Substitutions in a minibinder against a DUF1667 domain-containing protein

The binder covered a mixed surface on its target, a DUF1667 domain-containing protein from the Terrabacteria group: strands bearing threonines and a proline, loops rich in arginine, and a helical patch of valine and leucine.

Target sequence: MGRTGERDARALTCICCPRGCRLTVELGEAGEVAGVRGNACARGAAYARAEVSHPVRSVTTTVPVDGSARLRRLPVRTEREVPRERVLDVVRALAGVRAAAPVEIGDVVAADVAGTGVDVVATARA

Starting minibinder, 66 residues: GDEEFKMTLEEFIKELEKAAKKKGVNTIDELNDDDFEAMYDVFKDQYRDLGFSPSEVIDLMVEQLA

Here is the predicted structure of the unmutated complex.
């Protein structure tokens, strides 16, 4: 299988540090990552694998919470991953969201955030 | 590698306060230790997940406090 050269290779620029290494990601017949070249460190290889497969991200942030003796900022996250290009949309949409105590872990703080079909949930009690 | 993010909670608080002062964001003065710990955990996740520099993530967090 070292001669799967008829499968695609993808070129990326690593964003893990200022070096900006140019990465080459080799894909196998099933679309899986078969190899990574051009990285200066292991972080570049890991980055390349994630980016060519399914560029999704979880979004974690805080929102203000009223009525809690413990927190003024409630940590929240998307209940599942969103497309990478939607991350800032989600963050922006959450800028206008407030929670009210009591809050339990897993409580929905914002439904269908930024039209992604993904709910944002609390990750701490308040 | 080992050149990954190394900012401690104390360093994070200092950088957050510095950025907030530069932007005139005073709501940071209302935060307690539990708030800062929660924000630090978010900062580490956002840094890892977004691929932004630490300063870019801190600026975003200050904007959310404003």
């Amino acid at each position: 299988m070292g001669r799967t050269g008829e499968r695609d290779a993808r070129a990326l620029t690593c964003i893990c540090c200022p070096r900006g290494c140019r990465l080459t990601v080799e894909l196998g017949e099933a679309g899986e990552v078969a190899g990574v070249r051009g990285n200066a460190c292991a972080r570049g290889a890991a980055y390349a694998r994630a980016e060519v497969s399914h560029p999704v991200r979880s979004v974690t942030t805080t929102v203000p919470v009223d009525g809690s003796a413990r927190l003024r900022r409630l940590p929240v996250r998307t209940e599942r991953e969103v497309p990478r290009e939607r991350v800032l949309d989600v963050v922006r949409a959450l800028a206008g969201v407030r929670a009210a105590a009591p809050v339990e872990i897993g409580d929905v703080v914002a439904a269908d955030v930024a039209g992604t079909g993904v709910d944002v949930v609390a990750t701490a009690r308040a | 590698g080992d050149e990954e993010f190394k900012m401690t909670l104390e360093e994070f608080i200092k950088e957050l306060e510095k950025a907030a002062k530069k932007k005139g964001v005073n709501t940071i003065d209302e935060l307690n230790d539990d708030d800062f710990e929660a924000m630090y955990d978010v900062f580490k996740d956002q840094y890892r997940d977004l691929g932004f520099s630490p300063s870019e993530v801190i600026d975003l967090m200050v904007e959310q406090l404003a």

All structures, and every rise or fall in binding, came from computation and were never checked by experiment. Each mutant was made from the current lead, initially the starting design, and compared with it.

1. E3D and G51Q together left computed binding about the same. Both lay in binder loops, where one shortened an acidic side chain and the other replaced a flexible glycine with a polar residue. Neither the starting design nor the mutant could be placed reliably on the target, so there were no contacts to compare.

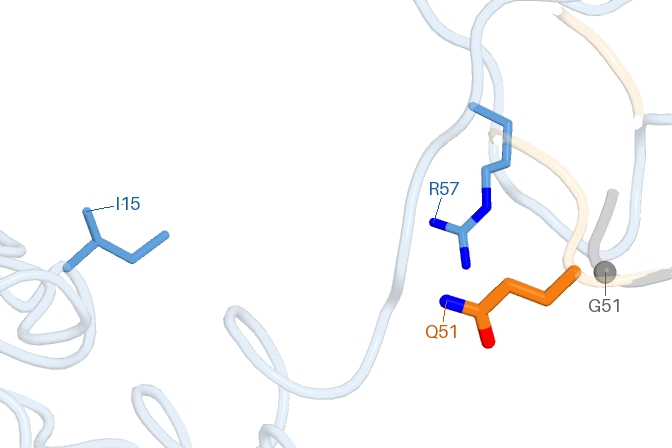
G51Q with target I15 and R57, showing the old side chain in gray, the new one in orange and target residues in blue. Only one of the repeated predictions is pictured each time, with dashes for its possible hydrogen bonds; the text follows the consensus of the predictions, so the two can differ.

2. D35V, in the binder's third helix, was predicted to be harmful. It exchanged a carboxylate for a branched nonpolar group. An acid may suit this arginine-rich surface better, but the binding position was uncertain both before and after. D35 was kept.

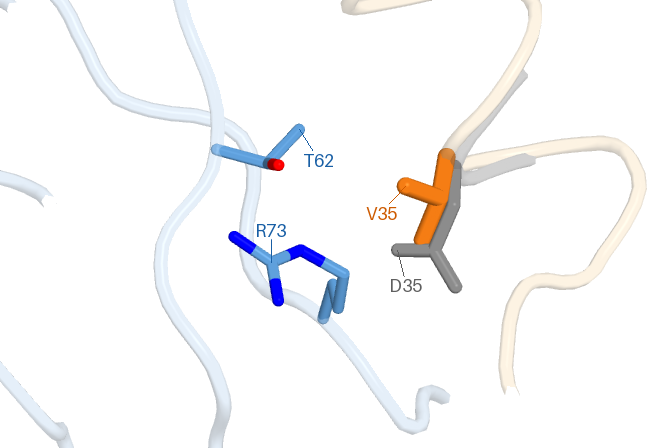
D35V with target T62 and R73, the old binder superimposed on the new pose.

3. Q46N made no appreciable difference to the modelled interaction. This third-helix substitution kept the amide and shortened its reach by one carbon. The binder still had no dependable placement, and the current lead stood.

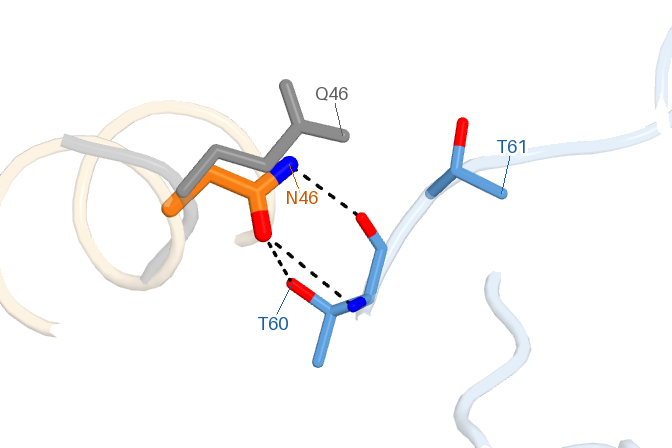
Q46N with target T60 and T61.

4. With L65Y, near the end of the fourth helix, computed binding went down. Tyrosine is bulkier and more polar than leucine, but without a trustworthy complex for either design, the loss could not be traced to a contact.

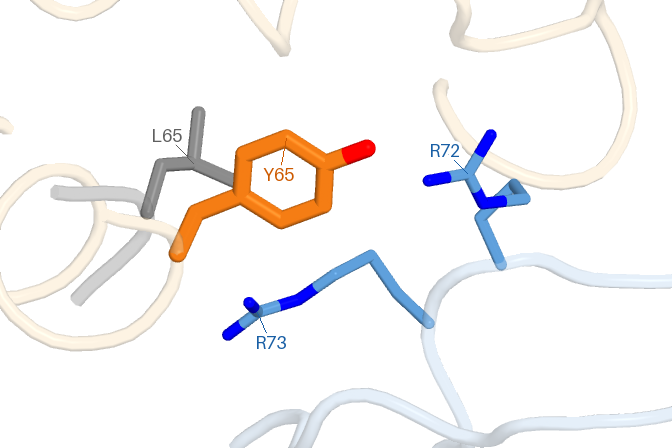
L65Y with target R72 and R73.

5. E4K with L50A was predicted to be harmless, though of no benefit. The pair reversed a charge in the binder's opening loop and trimmed a hydrophobic side chain at the end of the third helix. The binding position stayed unresolved, and neither substitution was retained.

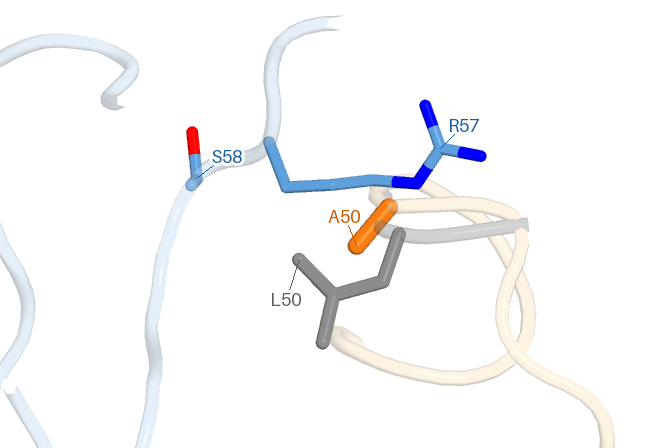
L50A with target R57 and S58, the old binder superimposed on the new pose.

6. V42A and L50N, both in the third helix, left the modelled interaction about as strong as before. This mutant could be placed on the target: its A42 grazed target T60, while its N50 hydrogen-bonded to target S58 and, through its backbone, to target R57. Identifiable contacts did not amount to a predicted gain, so the starting design remained the current lead.

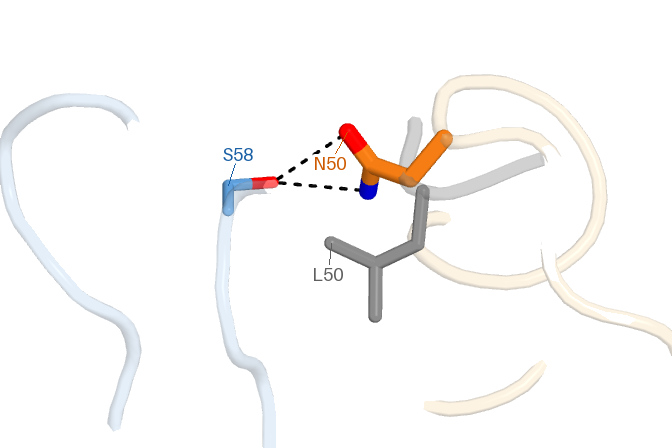
L50N with target S58, the old binder superimposed on the new pose.

7. A38V, in the third helix, made the modelled interaction much stronger. The previously unplaced binder now had a defined position, with V38 resting against target L71 and P75. Valine's two extra methyl groups probably reached a nonpolar patch that alanine was too short to cover. This mutant became the current lead.

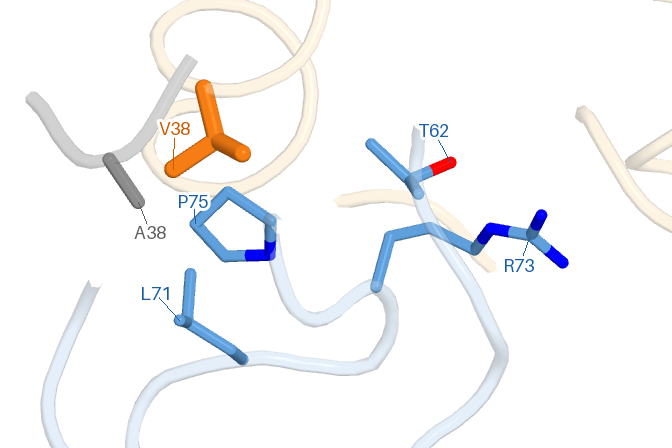
A38V with target T62, L71, R73 and P75.

8. L50N on its own left computed binding essentially level. Leucine and asparagine both lay against target V87, although elsewhere binder D34 lost contact with target R70. The end of the third helix apparently tolerated a polar side chain, in keeping with mutant 6. The current lead kept L50.

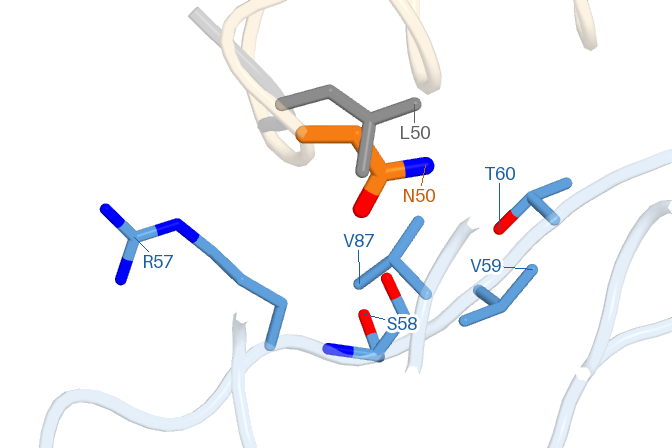
L50N with target R57, S58, V59, T60 and V87.

9. V38W was predicted to be very harmful. Valine had fitted against target L71 and P75, whereas the tryptophan mutant had no reliable placement. Taken with the alanine result, this suggested a size preference at the patch, with alanine too small, the indole ring too large and valine a good match.

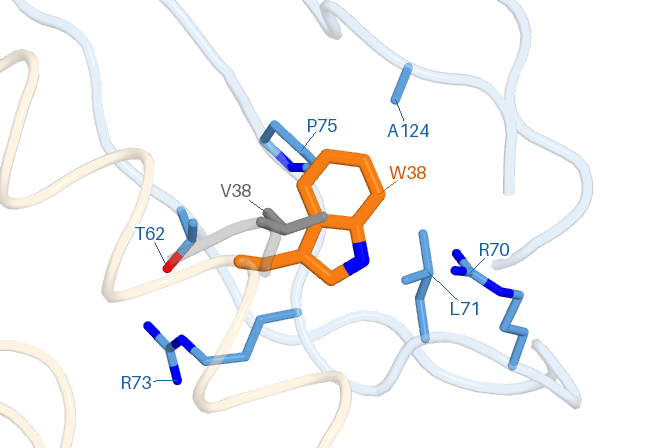
V38W with target T62, R70, L71, R73, P75 and A124.

10. With D45A and Q64N, computed binding went up. In the third helix, A45 lay against target T60 as the aspartate had, while neighbouring binder Q46 lost its packing there. In the fourth helix, Q64 had touched target V91 and hydrogen-bonded to its backbone, while its own backbone bonded to target R73. N64 instead hydrogen-bonded to target T61 and T62, including the T62 backbone. The shorter amide may have suited the threonine strand, and alanine may have been easier to bury than a charge, but the effects were not separated. Both entered the current lead.

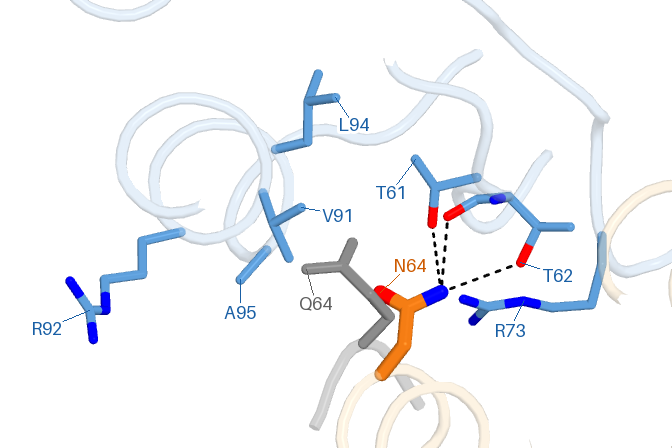
Q64N with target T61, T62, R73, V91, R92, L94 and A95.

11. V42A with S55E made the modelled interaction much weaker. Binder V42 had spanned target T60, T61 and T62, but alanine reached only T61. The binder shifted, and its N64 lost the hydrogen bonds to that strand. Position 55, in the fourth helix, had no persistent target contact as either residue. Lost valine packing was a plausible cause, though S55E could not be excluded. V42A had been tolerated in mutant 6, but its parent there had no defined interface to lose.

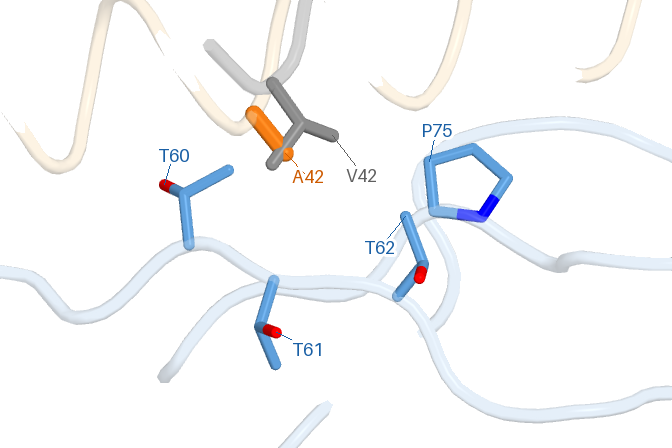
V42A with target T60, T61, T62 and P75.

12. M39D, in the third helix, sent computed binding sharply down. Methionine had only brushed target T62 and R73, yet with aspartate the binder could no longer be placed reliably. Such light contacts did not explain the loss. Methionine may have supported the binder's own hydrophobic core, where a charge would be costly.

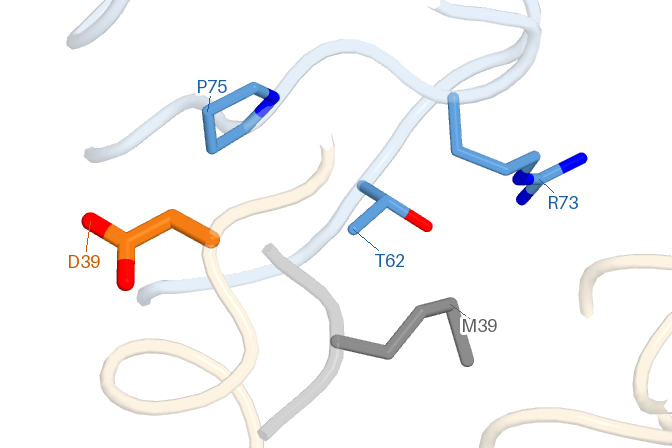
M39D with target T62, R73 and P75, the mutant superimposed on the earlier design's pose.

13. D34A and Q46M, both in the third helix, were predicted to be helpful as a pair. D34 had rested against target R70, whereas A34 only skimmed R70 and L71. Binder Q46 had hydrogen-bonded to the backbone of target T60, which M46 met only lightly. The new contacts appeared elsewhere: binder V42 reached target P75, and binder N64 gained a hydrogen bond to target R73 while losing the one to T61. The benefit may have come from subtly better seating, and could not be assigned to either substitution. Both were carried into the current lead.

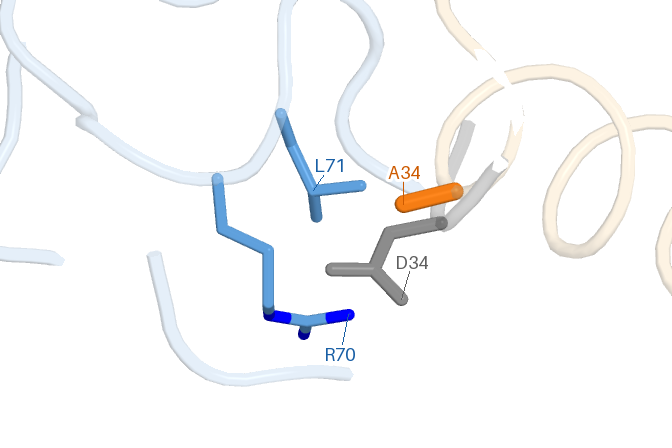
D34A with target R70 and L71.

14. When M39D was combined with N64Q, the modelled interaction became far weaker. In the current lead, N64 hydrogen-bonded to target T62 and R73, and M39 lightly touched the same residues. The mutant had no dependable binding position. M39D alone had done similar damage, so little could be learned about the return to glutamine.

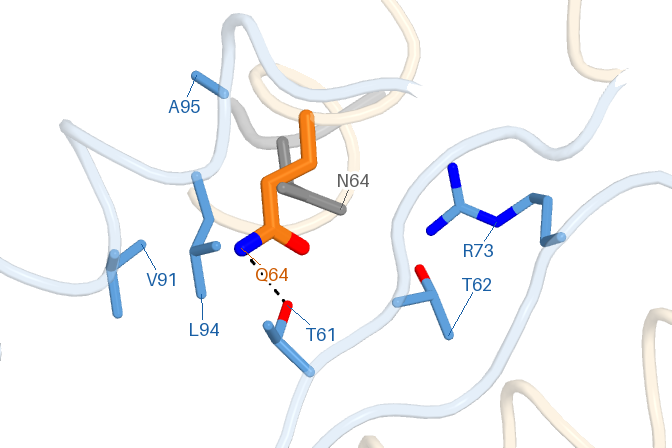
N64Q with target T61, T62, R73, V91, L94 and A95.

15. M61N and N64Q, both in the fourth helix, lowered computed binding greatly. Q64 kept the hydrogen bond from its backbone to target R73 but lost the others that N64 had made to T62 and R73. Binder position 61 had no lasting target contact before or after. The binder moved, separating its V42 from target P75 and breaking the salt bridge between its E63 and target R92. Either substitution could have contributed.

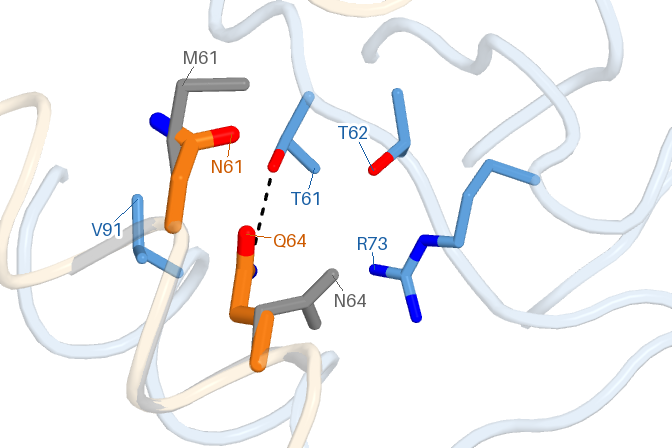
N64Q and M61N with target T61, T62, R73 and V91, the old binder superimposed on the new pose.

16. M61N alone was predicted to be very harmful. Neither side chain consistently touched the target, yet binder E63 lost its salt bridge to target R92, and binder N64 lost a hydrogen bond to target T62. Methionine probably helped position the fourth helix through internal packing that a small polar residue could not supply. The large loss in mutant 15 therefore need not have involved N64Q.

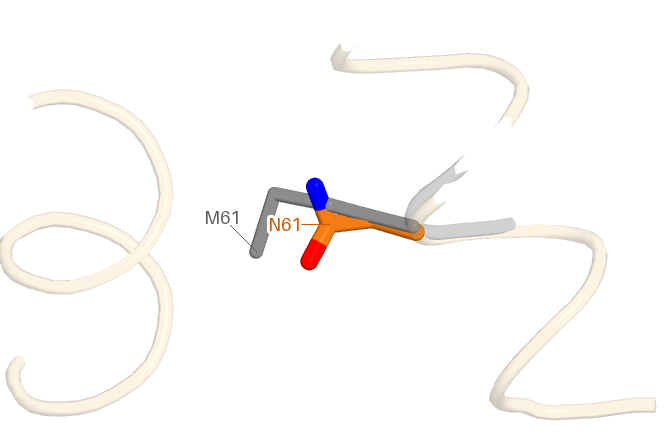
M61N, with no target residue near enough to be drawn.

17. D49M with E63D made the modelled interaction weaker. In the third helix, M49 kept the hydrogen bond from its backbone to target R57 and added packing against that arginine. In the fourth, D63 no longer made the salt bridge that E63 had formed with target R92. Binder V42 also lost contact with target P75. Aspartate probably had the charge but not the reach, although the paired test left a role for D49M open.

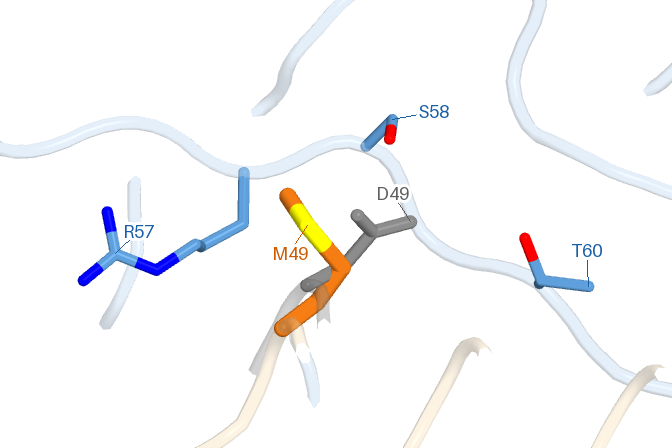
D49M with target R57, S58 and T60.

18. With M39D and L50N, computed binding fell steeply. Binder M39 had grazed target T62 and R73, and L50 had lain against target V87, but the mutant could not be positioned with any certainty. Earlier single substitutions pointed to M39D as the likely cause, since it had been very harmful in the predictions while L50N had been harmless.

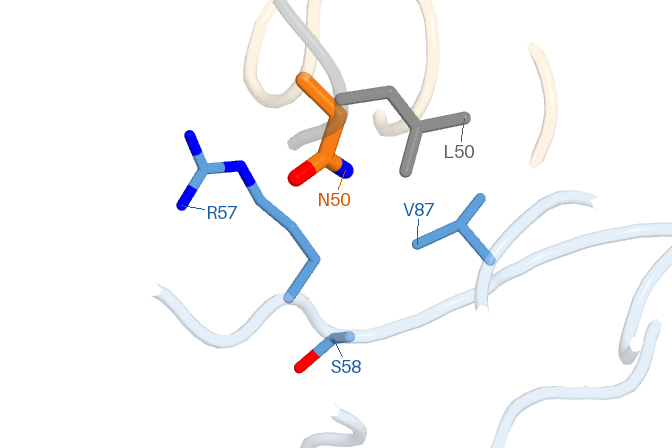
L50N with target R57, S58 and V87, the mutant superimposed on the earlier design's pose.

The best design overall was mutant 13, carrying D34A, A38V, D45A, Q46M and Q64N. Its predicted binding was far stronger than that of the starting design, and its interface was modelled with confidence.

Final sequence: GDEEFKMTLEEFIKELEKAAKKKGVNTIDELNDADFEVMYDVFKAMYRDLGFSPSEVIDLMVENLA

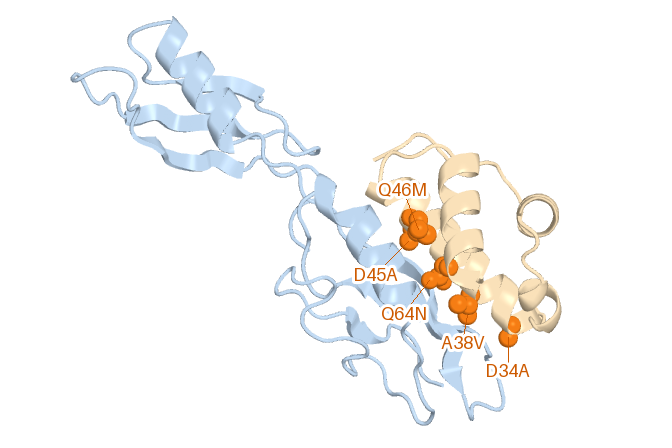
The whole final complex, with the target in pale blue, the binder in pale orange and side chains that differ from the start as orange spheres.

Against this target, the predictions favored compact nonpolar side chains along the binder's third helix. The clearest case was valine at 38, against target L71 and P75, where alanine and tryptophan both fared far worse. Binder V42 continued that surface across target T60, T61, T62 and P75. Alanine at binder positions 34 and 45 and methionine at 46 were favored too, though each was tested only in a pair. Position 50, beside target V87, accepted leucine or asparagine.

Around this centre, the predictions favored polar groups of suitable length. Binder N64 hydrogen-bonded to target T62 and R73, and binder E63 reached target R92, with the evidence for both coming from paired substitutions. Binder D35, preferred over valine, bonded to the backbone of target R72 and R73. Further hydrogen bonds joined binder N32 to the target R70 backbone, and the backbone of binder D49 to target R57. Nonpolar side chains completed the interface, with binder F52 and L60 on target L88, and binder L31 and L65 along target R73.

The predictions argued against a bulky ring at binder position 38, tyrosine at 65 and, less certainly, shorter side chains at 42 or 63. They also strongly favored keeping methionine over aspartate at 39 and over asparagine at 61, two positions that hardly met the target but probably supported the helices that did.